Designing a minibinder against a nicotinate-nucleotide adenylyltransferase

The target, nicotinate-nucleotide adenylyltransferase from Chitinophagaceae (possibly a single domain of it): MKKNISLTFSALLLFSGLSAFSQQVLPTVTITAGNYKYLGAASGADDAAPVQRLQRTAAAYDVKSSDYYEEDYENYFISFYLPAGRVLACYDNAGKILYTVERYEDVVLPAVVSKAVAERYPNWGITKDVYLVNYKEGSGQVGKKYKLVLQNGDKRIRIVTNEQGEIL

The starting binder, 87 residues long: MSEDASEKVREVFEELREKKDDPDHEDPIEVEADLSPEEAMEFLRVYLEDEEDEIDNDIIVRGPKGPLVLNNLRPSLPGSEVIDLEE

Structure prediction before any mutation:
């Protein structure tokens, strides 16, 4: 279980929809209803693979696997890393995500963002991107923005966009 | 500095900048603050979004429940773990 971040795939419910399981059975991952709320707010279908991997890992994390769980902390802080990014997550003692702070560097941009930038800045190339996400449970708000470096010859500019590519 | 950060978090960053600008200061830069869990996450958000390029020092924020330590851009707090995933 802890070796693979994968938990139970809510196996009974998934096996009850059995036509979807004509494929190879994979290790299962269990995500609580509260942490599905996090994924619903923070994830996007066109997000780069490291973004999806890290967010799903945080959502599936079993706080009871923490070395400090039996010390009865009110909150657990777990940081998840890949070379391209990181998720810093604060959990309550039931394992619900209360807050995340996320940073991803030089990941593939969603097409809506890259197209919006290309339309606004023809003849400029994107040379660096930083994707920033923050989530706070309760307010239901998620902040998402891209910090981009554009270059045209010797000229460099920095812009910030939202997740639709609108310049902020 | 983000204007939506709490006054306590803003004050921590002001002190960090003052200490960074002191030519005699050494790493880690240390400040004292009692950050709640939400304030610690707010501090980390502001750092990762706005301050990382400006304050690249190792940092310790000391509080009564233990330190928040940023070493090599990796935070640790009481009750925390760091998990490196394989690609």
């Amino acid at each position: 279980m802890k070796k693979n971040i994968s938990l139970t795939f809510s196996a009974l419910l998934l096996f009850s929809g059995l036509s979807a399981f004509s494929q190879q059975v994979l290790p299962t991952v269990t995500i609580t209803a509260g942490n599905y709320k996090y994924l619903g707010a923070a994830s996007g279908a066109d997000d780069a693979a490291p973004v999806q991997r890290l967010q799903r890992t945080a959502a599936a994390y079993d706080v009871k696997s923490s070395d400090y769980y039996e010390e009865d902390y009110e909150n657990y802080f777990i940081s998840f890393y890949l070379p391209a990014g990181r998720v810093l997550a604060c959990y309550d003692n039931a394992g619900k995500i209360l807050y995340t702070v996320e940073r991803y560097e030089d990941v593939v941009l969603p097409a809506v963002v890259s197209k919006a930038v290309a339309e606004r800045y023809p003849n400029w190339g994107i040379t660096k991107d930083v994707y920033l996400v923050n989530y706070k449970e309760g307010s239901g708000q998620v902040g998402k923005k891209y910090k981009l470096v554009l270059q045209n010859g010797d000229k460099r500019i920095r812009i910030v966009t939202n997740e639709q590519g609108e310049i902020l | 500095m983000s204007e939506d950060a709490s006054e306590k978090v803003r004050e921590v960053f002001e002190e960090l900048r003052e200490k960074k600008d002191d030519p005699d200061h050494e790493d880690p830069i240390e400040v004292e603050a009692d950050l709640s869990p939400e304030e610690a996450m707010e501090f980390l958000r502001v750092y990762l979004e706005d301050e990382e390029d400006e304050i690249d020092n190792d940092i310790i924020v000391r509080g009564p429940k233990g330190p928040l330590v940023l070493n090599n851009l990796r935070p640790s707090l009481p009750g925390s773990e760091v998990i490196d995933l394989e690609e």

The site is mostly a surface of target strands. The binder's second helix lies across target Leu88, Tyr99 and Val101, with glutamates reaching toward nearby lysines and arginines. The binder's fifth strand and its flanking loops pair, backbone to backbone, with target Phe77, Ser79 and Tyr81. All structures here are modeled, and every verdict on binding is computed from them rather than measured.

Each variant is made from the running best, initially the starting binder. Mutations are always in the binder.

1. What happens on changing leucine 73 to tyrosine and glycine 79 to phenylalanine? Predicted affinity falls sharply. Leu73 only grazes target Tyr81 and Arg86, whereas Tyr73 rests against target Tyr61 and Phe80 in a different binding pose. Gly79 makes a backbone hydrogen bond with target Phe77, but Phe79 has no lasting contact. One or both rings may be too bulky for the original arrangement.

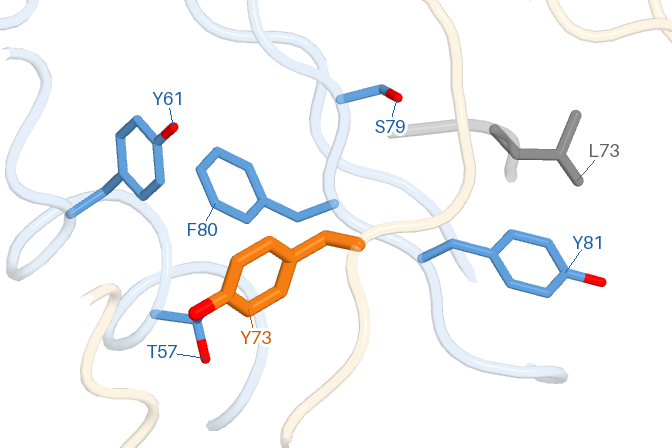
Leucine 73 to tyrosine near target Tyr61, Phe80 and Tyr81, with the old binder laid onto the new pose, the old side chain gray, the new one orange and target residues blue. Each close-up shows one of several predicted models, with close polar atoms joined by dashes; some don't hold up in repeat predictions, and the text doesn't count them.

2. How does the helix respond to leucine 48 to lysine and glutamate 49 to arginine? The pair is predicted to destabilize the complex severely. In the running best, Leu48 lies against target Leu88 and Val101, while Glu49 forms a hydrogen bond with target Asn134 and a salt bridge with target Lys145. The variant cannot be placed reliably, so its contacts are unknown. Plausibly, it suffers from putting a charge on a hydrophobic patch and an arginine beside a lysine.

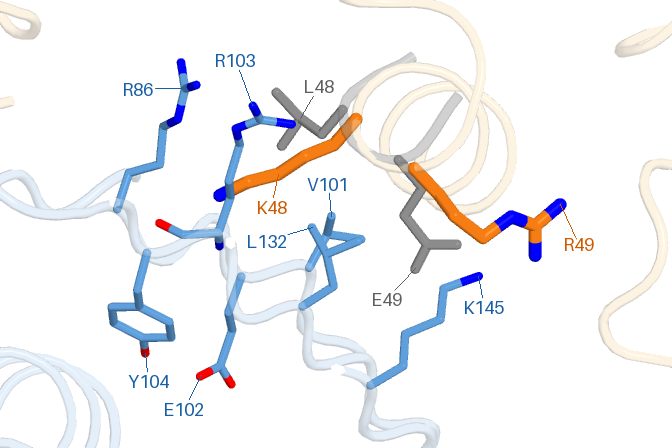
Leucine 48 to lysine and glutamate 49 to arginine, laid onto the earlier pose near target Val101, Arg103 and Lys145.

3. What follows from glutamate 42 to arginine and arginine 45 to lysine? This variant is expected to be a much weaker binder. Position 42 has no stable target contact with either side chain. Arg45 touches target Val101 and Asn134, while the shorter Lys45 keeps only Val101, and the binder sits differently. That small local loss does not readily explain so large an effect.

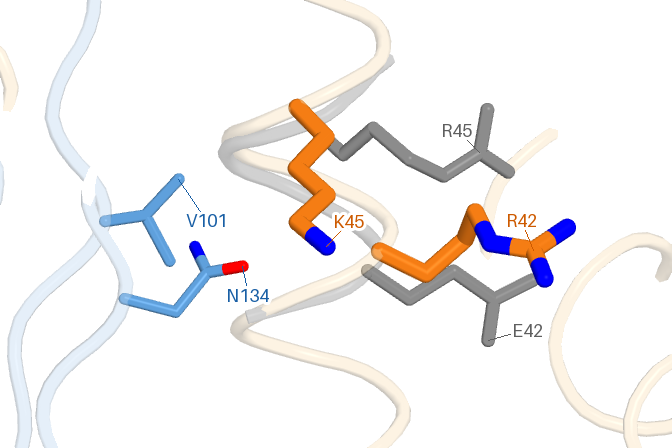
Glutamate 42 to arginine and arginine 45 to lysine with target Val101 and Asn134, the old binder overlaid on the new pose.

4. What do glutamate 49 to valine and glycine 79 to leucine do? They are predicted to be strongly deleterious, and no trustworthy pose emerges. Valine cannot reproduce the salt bridge from Glu49 to target Lys145 or its side-chain hydrogen bond to target Asn134. Leucine may also crowd the loop where Gly79 bonds to target Phe77. Either mutation could be responsible.

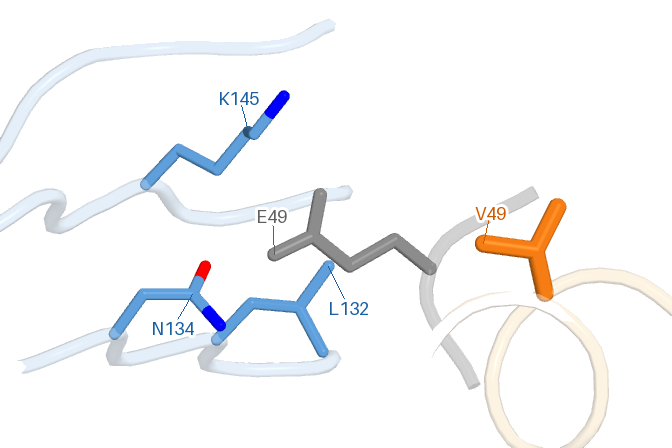
Glutamate 49 to valine beside target Leu132, Asn134 and Lys145.

5. How does a variant with proline 78 to arginine and leucine 85 to valine fare? It is predicted to bind far worse. Arg78 keeps the proline's contact with target Tyr73 and adds a hydrogen bond to it. Val85, like the leucine, sits among target Arg53, Leu54, Thr57, Phe80 and Leu82 and bonds to the backbone of target Tyr81. These contacts do not account for the drop, though a floppier loop or a less fully occupied pocket might.

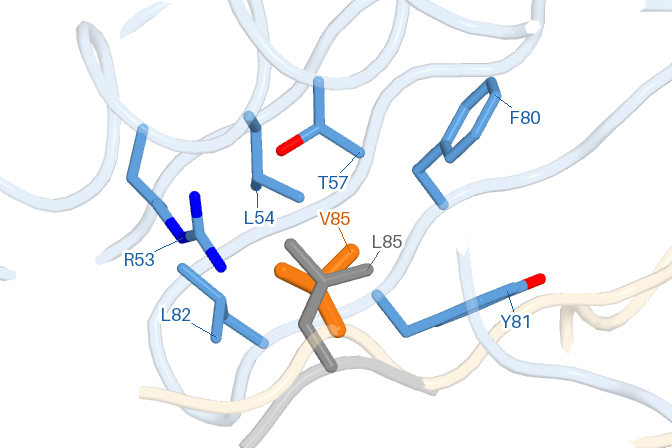
Leucine 85 to valine among target Arg53, Leu54, Thr57, Phe80 and Leu82.

6. What is the effect of leucine 77 to methionine and glycine 79 to asparagine? Predicted affinity rises. Met77 lies against target Phe77, as the leucine does. Asn79 retains the backbone bond to that residue, and adds packing against target Tyr73 and Phe77 and a hydrogen bond to the backbone of target Asn75. A compact polar side chain may suit this loop better than the phenylalanine or leucine tried earlier, although its contribution cannot be separated from that of Met77. Both mutations are carried forward in the new running best.

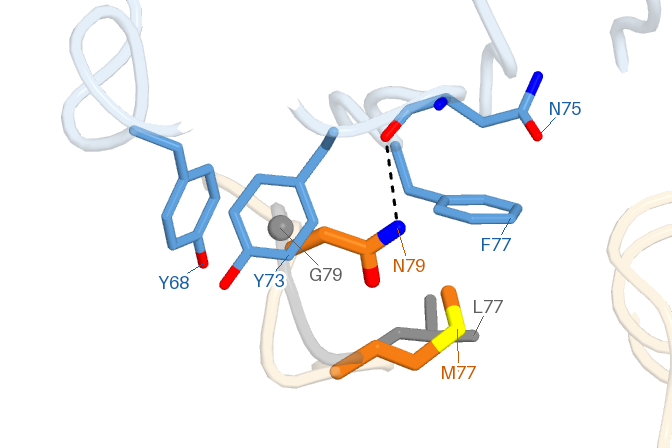
Leucine 77 to methionine and glycine 79 to asparagine near target Tyr73, Asn75 and Phe77.

7. What comes of proline 37 to valine and arginine 45 to phenylalanine? The variant is expected to be a weaker binder. Position 37 trades its contact with target Asn75 for target Phe77 and Tyr99. Phe45 keeps the arginine's partners, target Val101 and Asn134, and also reaches target Leu132 and Val133, while binder Met41 loses target Ala89. The contacts offer no clear cause, and show that touching more residues need not help.

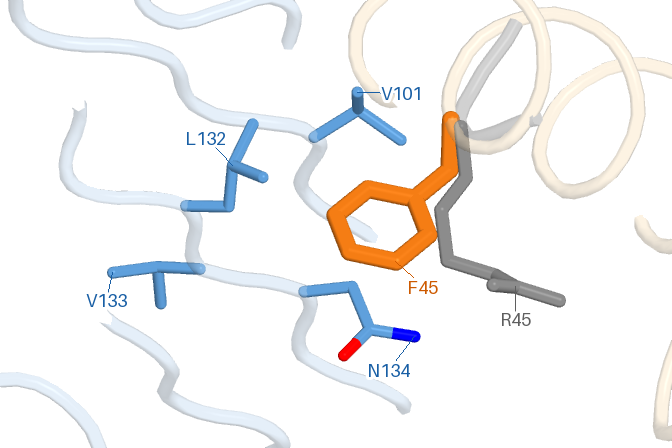
Arginine 45 to phenylalanine near target Val101, Leu132, Val133 and Asn134, the old binder overlaid on the new pose.

8. How does the pairing strand respond to serine 80 to isoleucine and glutamate 81 to asparagine? Predicted affinity falls steeply. Ser80 rests on target Phe77, and Glu81 hydrogen bonds to target Tyr61 while pairing with the backbone of target Phe77 and Ser79. Neither replacement holds a contact. The pose shifts, and binder Glu52 loses its salt bridge to target Arg103, suggesting that a disturbance in the strand can spread to the helix.

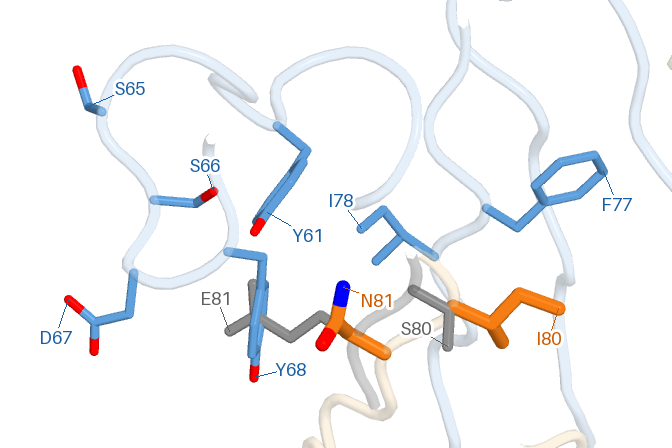
Serine 80 to isoleucine and glutamate 81 to asparagine near target Tyr61, Tyr68 and Phe77.

9. What about leucine 44 to valine together with leucine 73 to valine? These mutations are predicted to destabilize the complex greatly. Val44 keeps target Leu88 and adds target Val101, and Val73 engages target Tyr81 and Arg86, which the leucine only brushes. Elsewhere, however, binder Met41, Leu48 and Asn79 lose packing against target Ala89, Leu88 and Phe77, respectively. The shorter, branched side chains may gain their contacts at the expense of the wider fit.

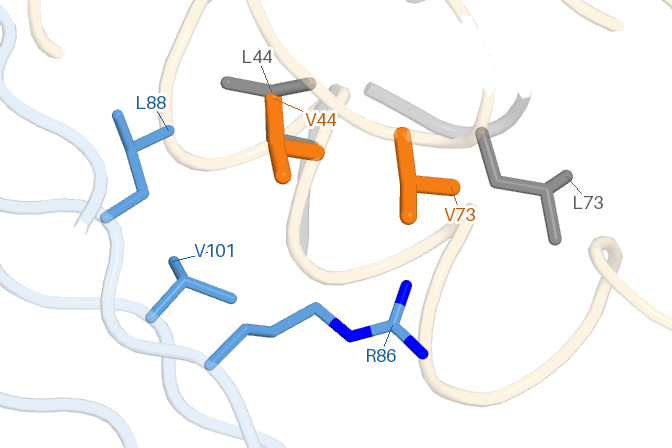
Leucine 44 to valine and leucine 73 to valine with target Arg86, Leu88 and Val101.

10. What results from glutamate 81 to lysine and leucine 85 to tryptophan? The variant is predicted to bind much worse. Lys81 touches target Tyr68 but gives up the bonds to target Tyr61 and Ser79. Trp85 retains only target Thr57 and Phe80 from the leucine's pocket and loses the backbone bond to target Tyr81. The pose shifts as well. Tryptophan may be too large here, though the charge reversal at 81 could matter as much.

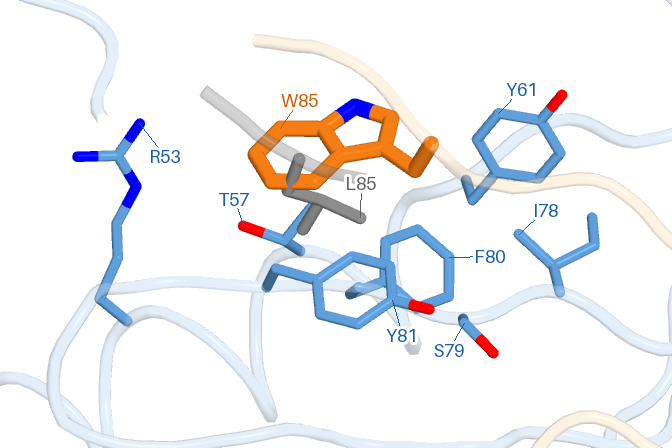
Leucine 85 to tryptophan near target Arg53, Thr57, Phe80 and Tyr81, the old binder overlaid on the new pose.

11. How do glutamate 38 to tyrosine and serine 80 to threonine affect binding? Together they are predicted to be deleterious. Tyr38 still lies against target Tyr99, but mere packing replaces the salt bridge with target Lys136. Thr80 only skims target Phe77, on which the serine rests, and binder Leu85 loses target Phe80. New contacts, including a hydrogen bond from binder Arg45 to target Tyr99, apparently do not compensate.

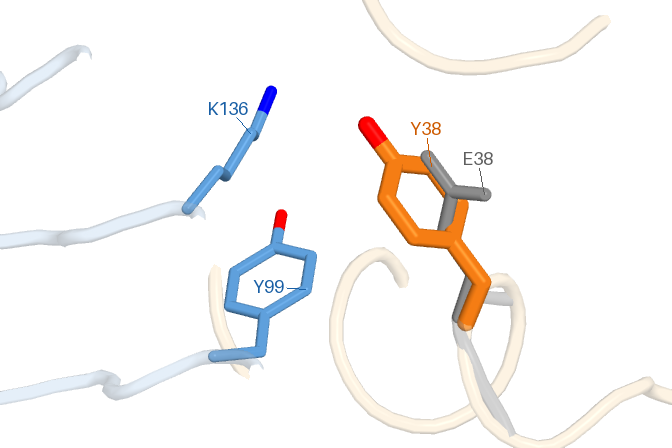
Glutamate 38 to tyrosine beside target Tyr99 and Lys136.

12. What happens with proline 75 to alanine and serine 80 to glutamine? Predicted affinity falls a long way. Pro75 sits against target Leu88, whereas Ala75 instead makes a backbone hydrogen bond to target Tyr81. Gln80 maintains the contact with target Phe77, but binder Asn79 stops packing there, and binder Met41 loses target Leu88. Poorer coverage of these hydrophobic residues is a possible cause.

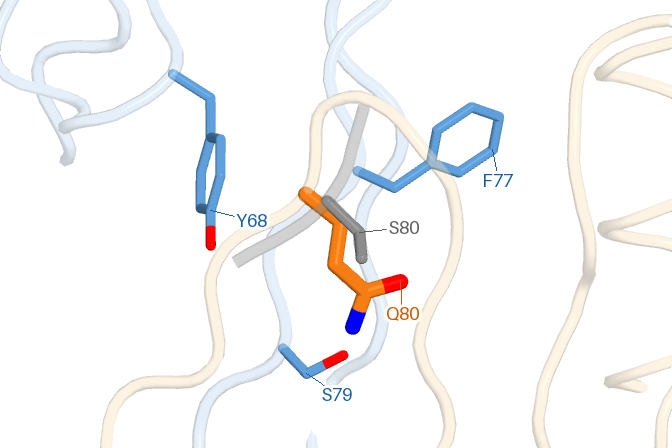
Serine 80 to glutamine near target Tyr68, Phe77 and Ser79.

13. What follows from methionine 41 to asparagine and glutamate 81 to valine? The result is expected to be a far weaker binder. Met41 reaches across target Phe77, Leu88, Ala89, Cys90, Tyr99, Thr100 and Val101, while Asn41 touches only Tyr99. Val81 preserves the backbone pairing but cannot hydrogen bond to target Tyr61. A short polar side chain seems poorly matched to the methionine's largely hydrophobic patch, although the valine may share the blame.

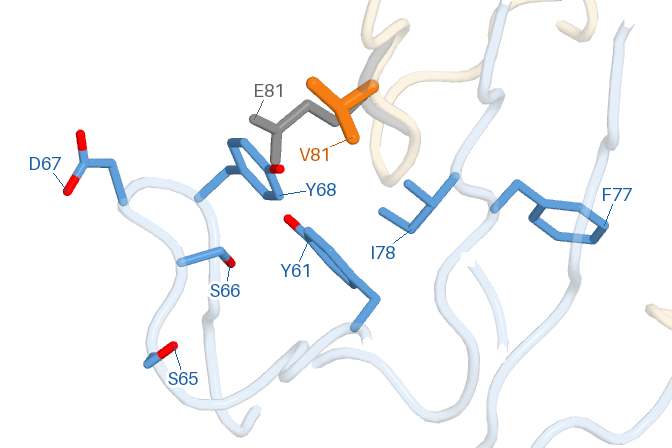
Glutamate 81 to valine near target Tyr61, Tyr68 and Phe77.

14. What do methionine 77 to histidine and isoleucine 83 to glycine do? They are predicted to destabilize the complex markedly. His77 loses the methionine's contact with target Phe77. Ile83 nestles against target Tyr61, Ile78 and Phe80 and pairs with target Ser79 and Tyr81, but Gly83 keeps none of this, and the pose shifts. Glycine offers no side chain and generally favors strands poorly, so it may weaken both packing and pairing.

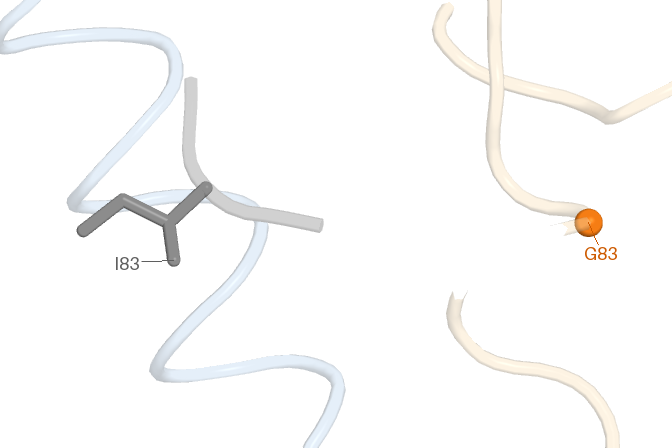
Isoleucine 83 to glycine, the old binder overlaid on the new pose, with no target residue near enough to draw.

15. How does a variant with proline 64 to serine and valine 82 to glutamine fare? It is predicted to bind better. Neither residue at position 64 has a persistent target contact, and Gln82 lies against target Tyr81 just as the valine does. Binder Leu73 gains a backbone hydrogen bond to target Arg86, perhaps through a small adjustment of the fold, but the contacts do not reveal which mutation helps. Both join Met77 and Asn79 in the running best.

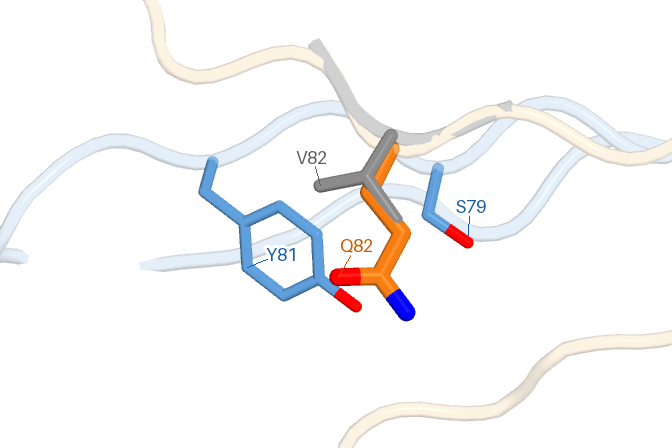
Valine 82 to glutamine beside target Ser79 and Tyr81.

16. What is the effect of arginine 74 to methionine and isoleucine 83 to valine? Predicted affinity falls sharply. Position 74 touches target Tyr81 either way. Val83 keeps the backbone pairing and the contact with target Phe80, but no longer reaches target Tyr61 or Ile78. As with glycine here, lost hydrophobic packing is a reasonable explanation, though removing the charge at 74 may also count.

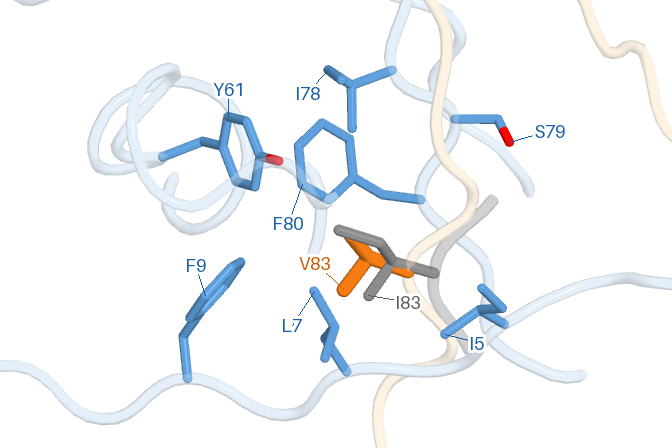
Isoleucine 83 to valine near target Tyr61, Ile78 and Phe80.

17. What comes of glutamate 52 to aspartate and glutamate 86 to lysine? The pair is predicted to be roughly neutral. The shorter Asp52 loses the salt bridges to target Arg86 and Arg103, but also escapes the like charge of target Glu105, and these effects may offset each other. Position 86 bonds to target Arg53 through its backbone, which lysine does too. The running best stays unchanged.

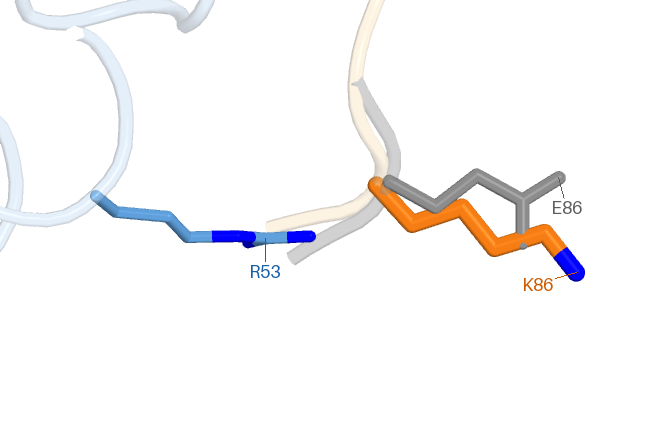
Glutamate 86 to lysine beside target Arg53.

18. What if glutamate 86 to lysine comes with glutamate 81 to aspartate instead? This variant is predicted to bind far worse. The binder adopts a different pose, in which Asp81 loses the bonds to target Tyr61, Phe77 and Ser79, and Lys86 leaves target Arg53. Since Lys86 is tolerated in the previous variant, suspicion falls on Asp81. It preserves the charge, but is shorter and generally less suited to a strand.

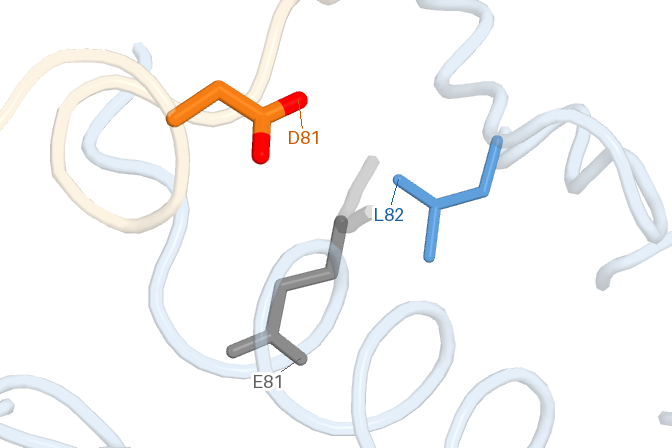
Glutamate 81 to aspartate with target Leu82, the old binder overlaid on the new pose.

The best design overall is variant 15, which is predicted to bind far better than the starting binder and has a confidently modeled interface. It carries proline 64 to serine, leucine 77 to methionine, glycine 79 to asparagine and valine 82 to glutamine.

Its sequence: MSEDASEKVREVFEELREKKDDPDHEDPIEVEADLSPEEAMEFLRVYLEDEEDEIDNDIIVRGSKGPLVLNNLRPSMPNSEQIDLEE

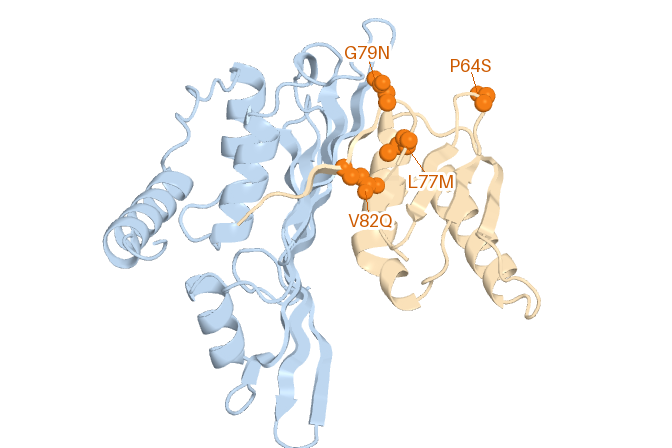
The whole final complex, with the target pale blue, the binder pale orange and the side chains that differ from the start as orange spheres.

For this target, the predictions favor a helix with a hydrophobic center and acidic edges, alongside a closely paired strand. Because the mutations come in pairs, the preferences at single positions are inferences. On the helix, they favor a long, flexible Met41 and leucines at 44 and 48, joined by binder Pro75, over the patch around target Leu88 and Val101. They also favor keeping Arg45, along with glutamates at 38 and 49 facing target Lys136 and Lys145.

Along the binder's strand and loops, the favored set is Met77 and a compact polar Asn79 near target Phe77, a small Ser80, and a Glu81 long enough to reach target Tyr61. Ile83 and Leu85 supply aliphatic packing around target Phe80. Ser64 and Gln82 are favored as a pair, while positions 52 and 86 appear to allow some change. The predictions disfavor bulky hydrophobic residues at 79, larger residues at 80, trimming Ile83, resizing Leu85, replacing Glu49 or Glu81, and putting polar or charged side chains into the helix's hydrophobic center.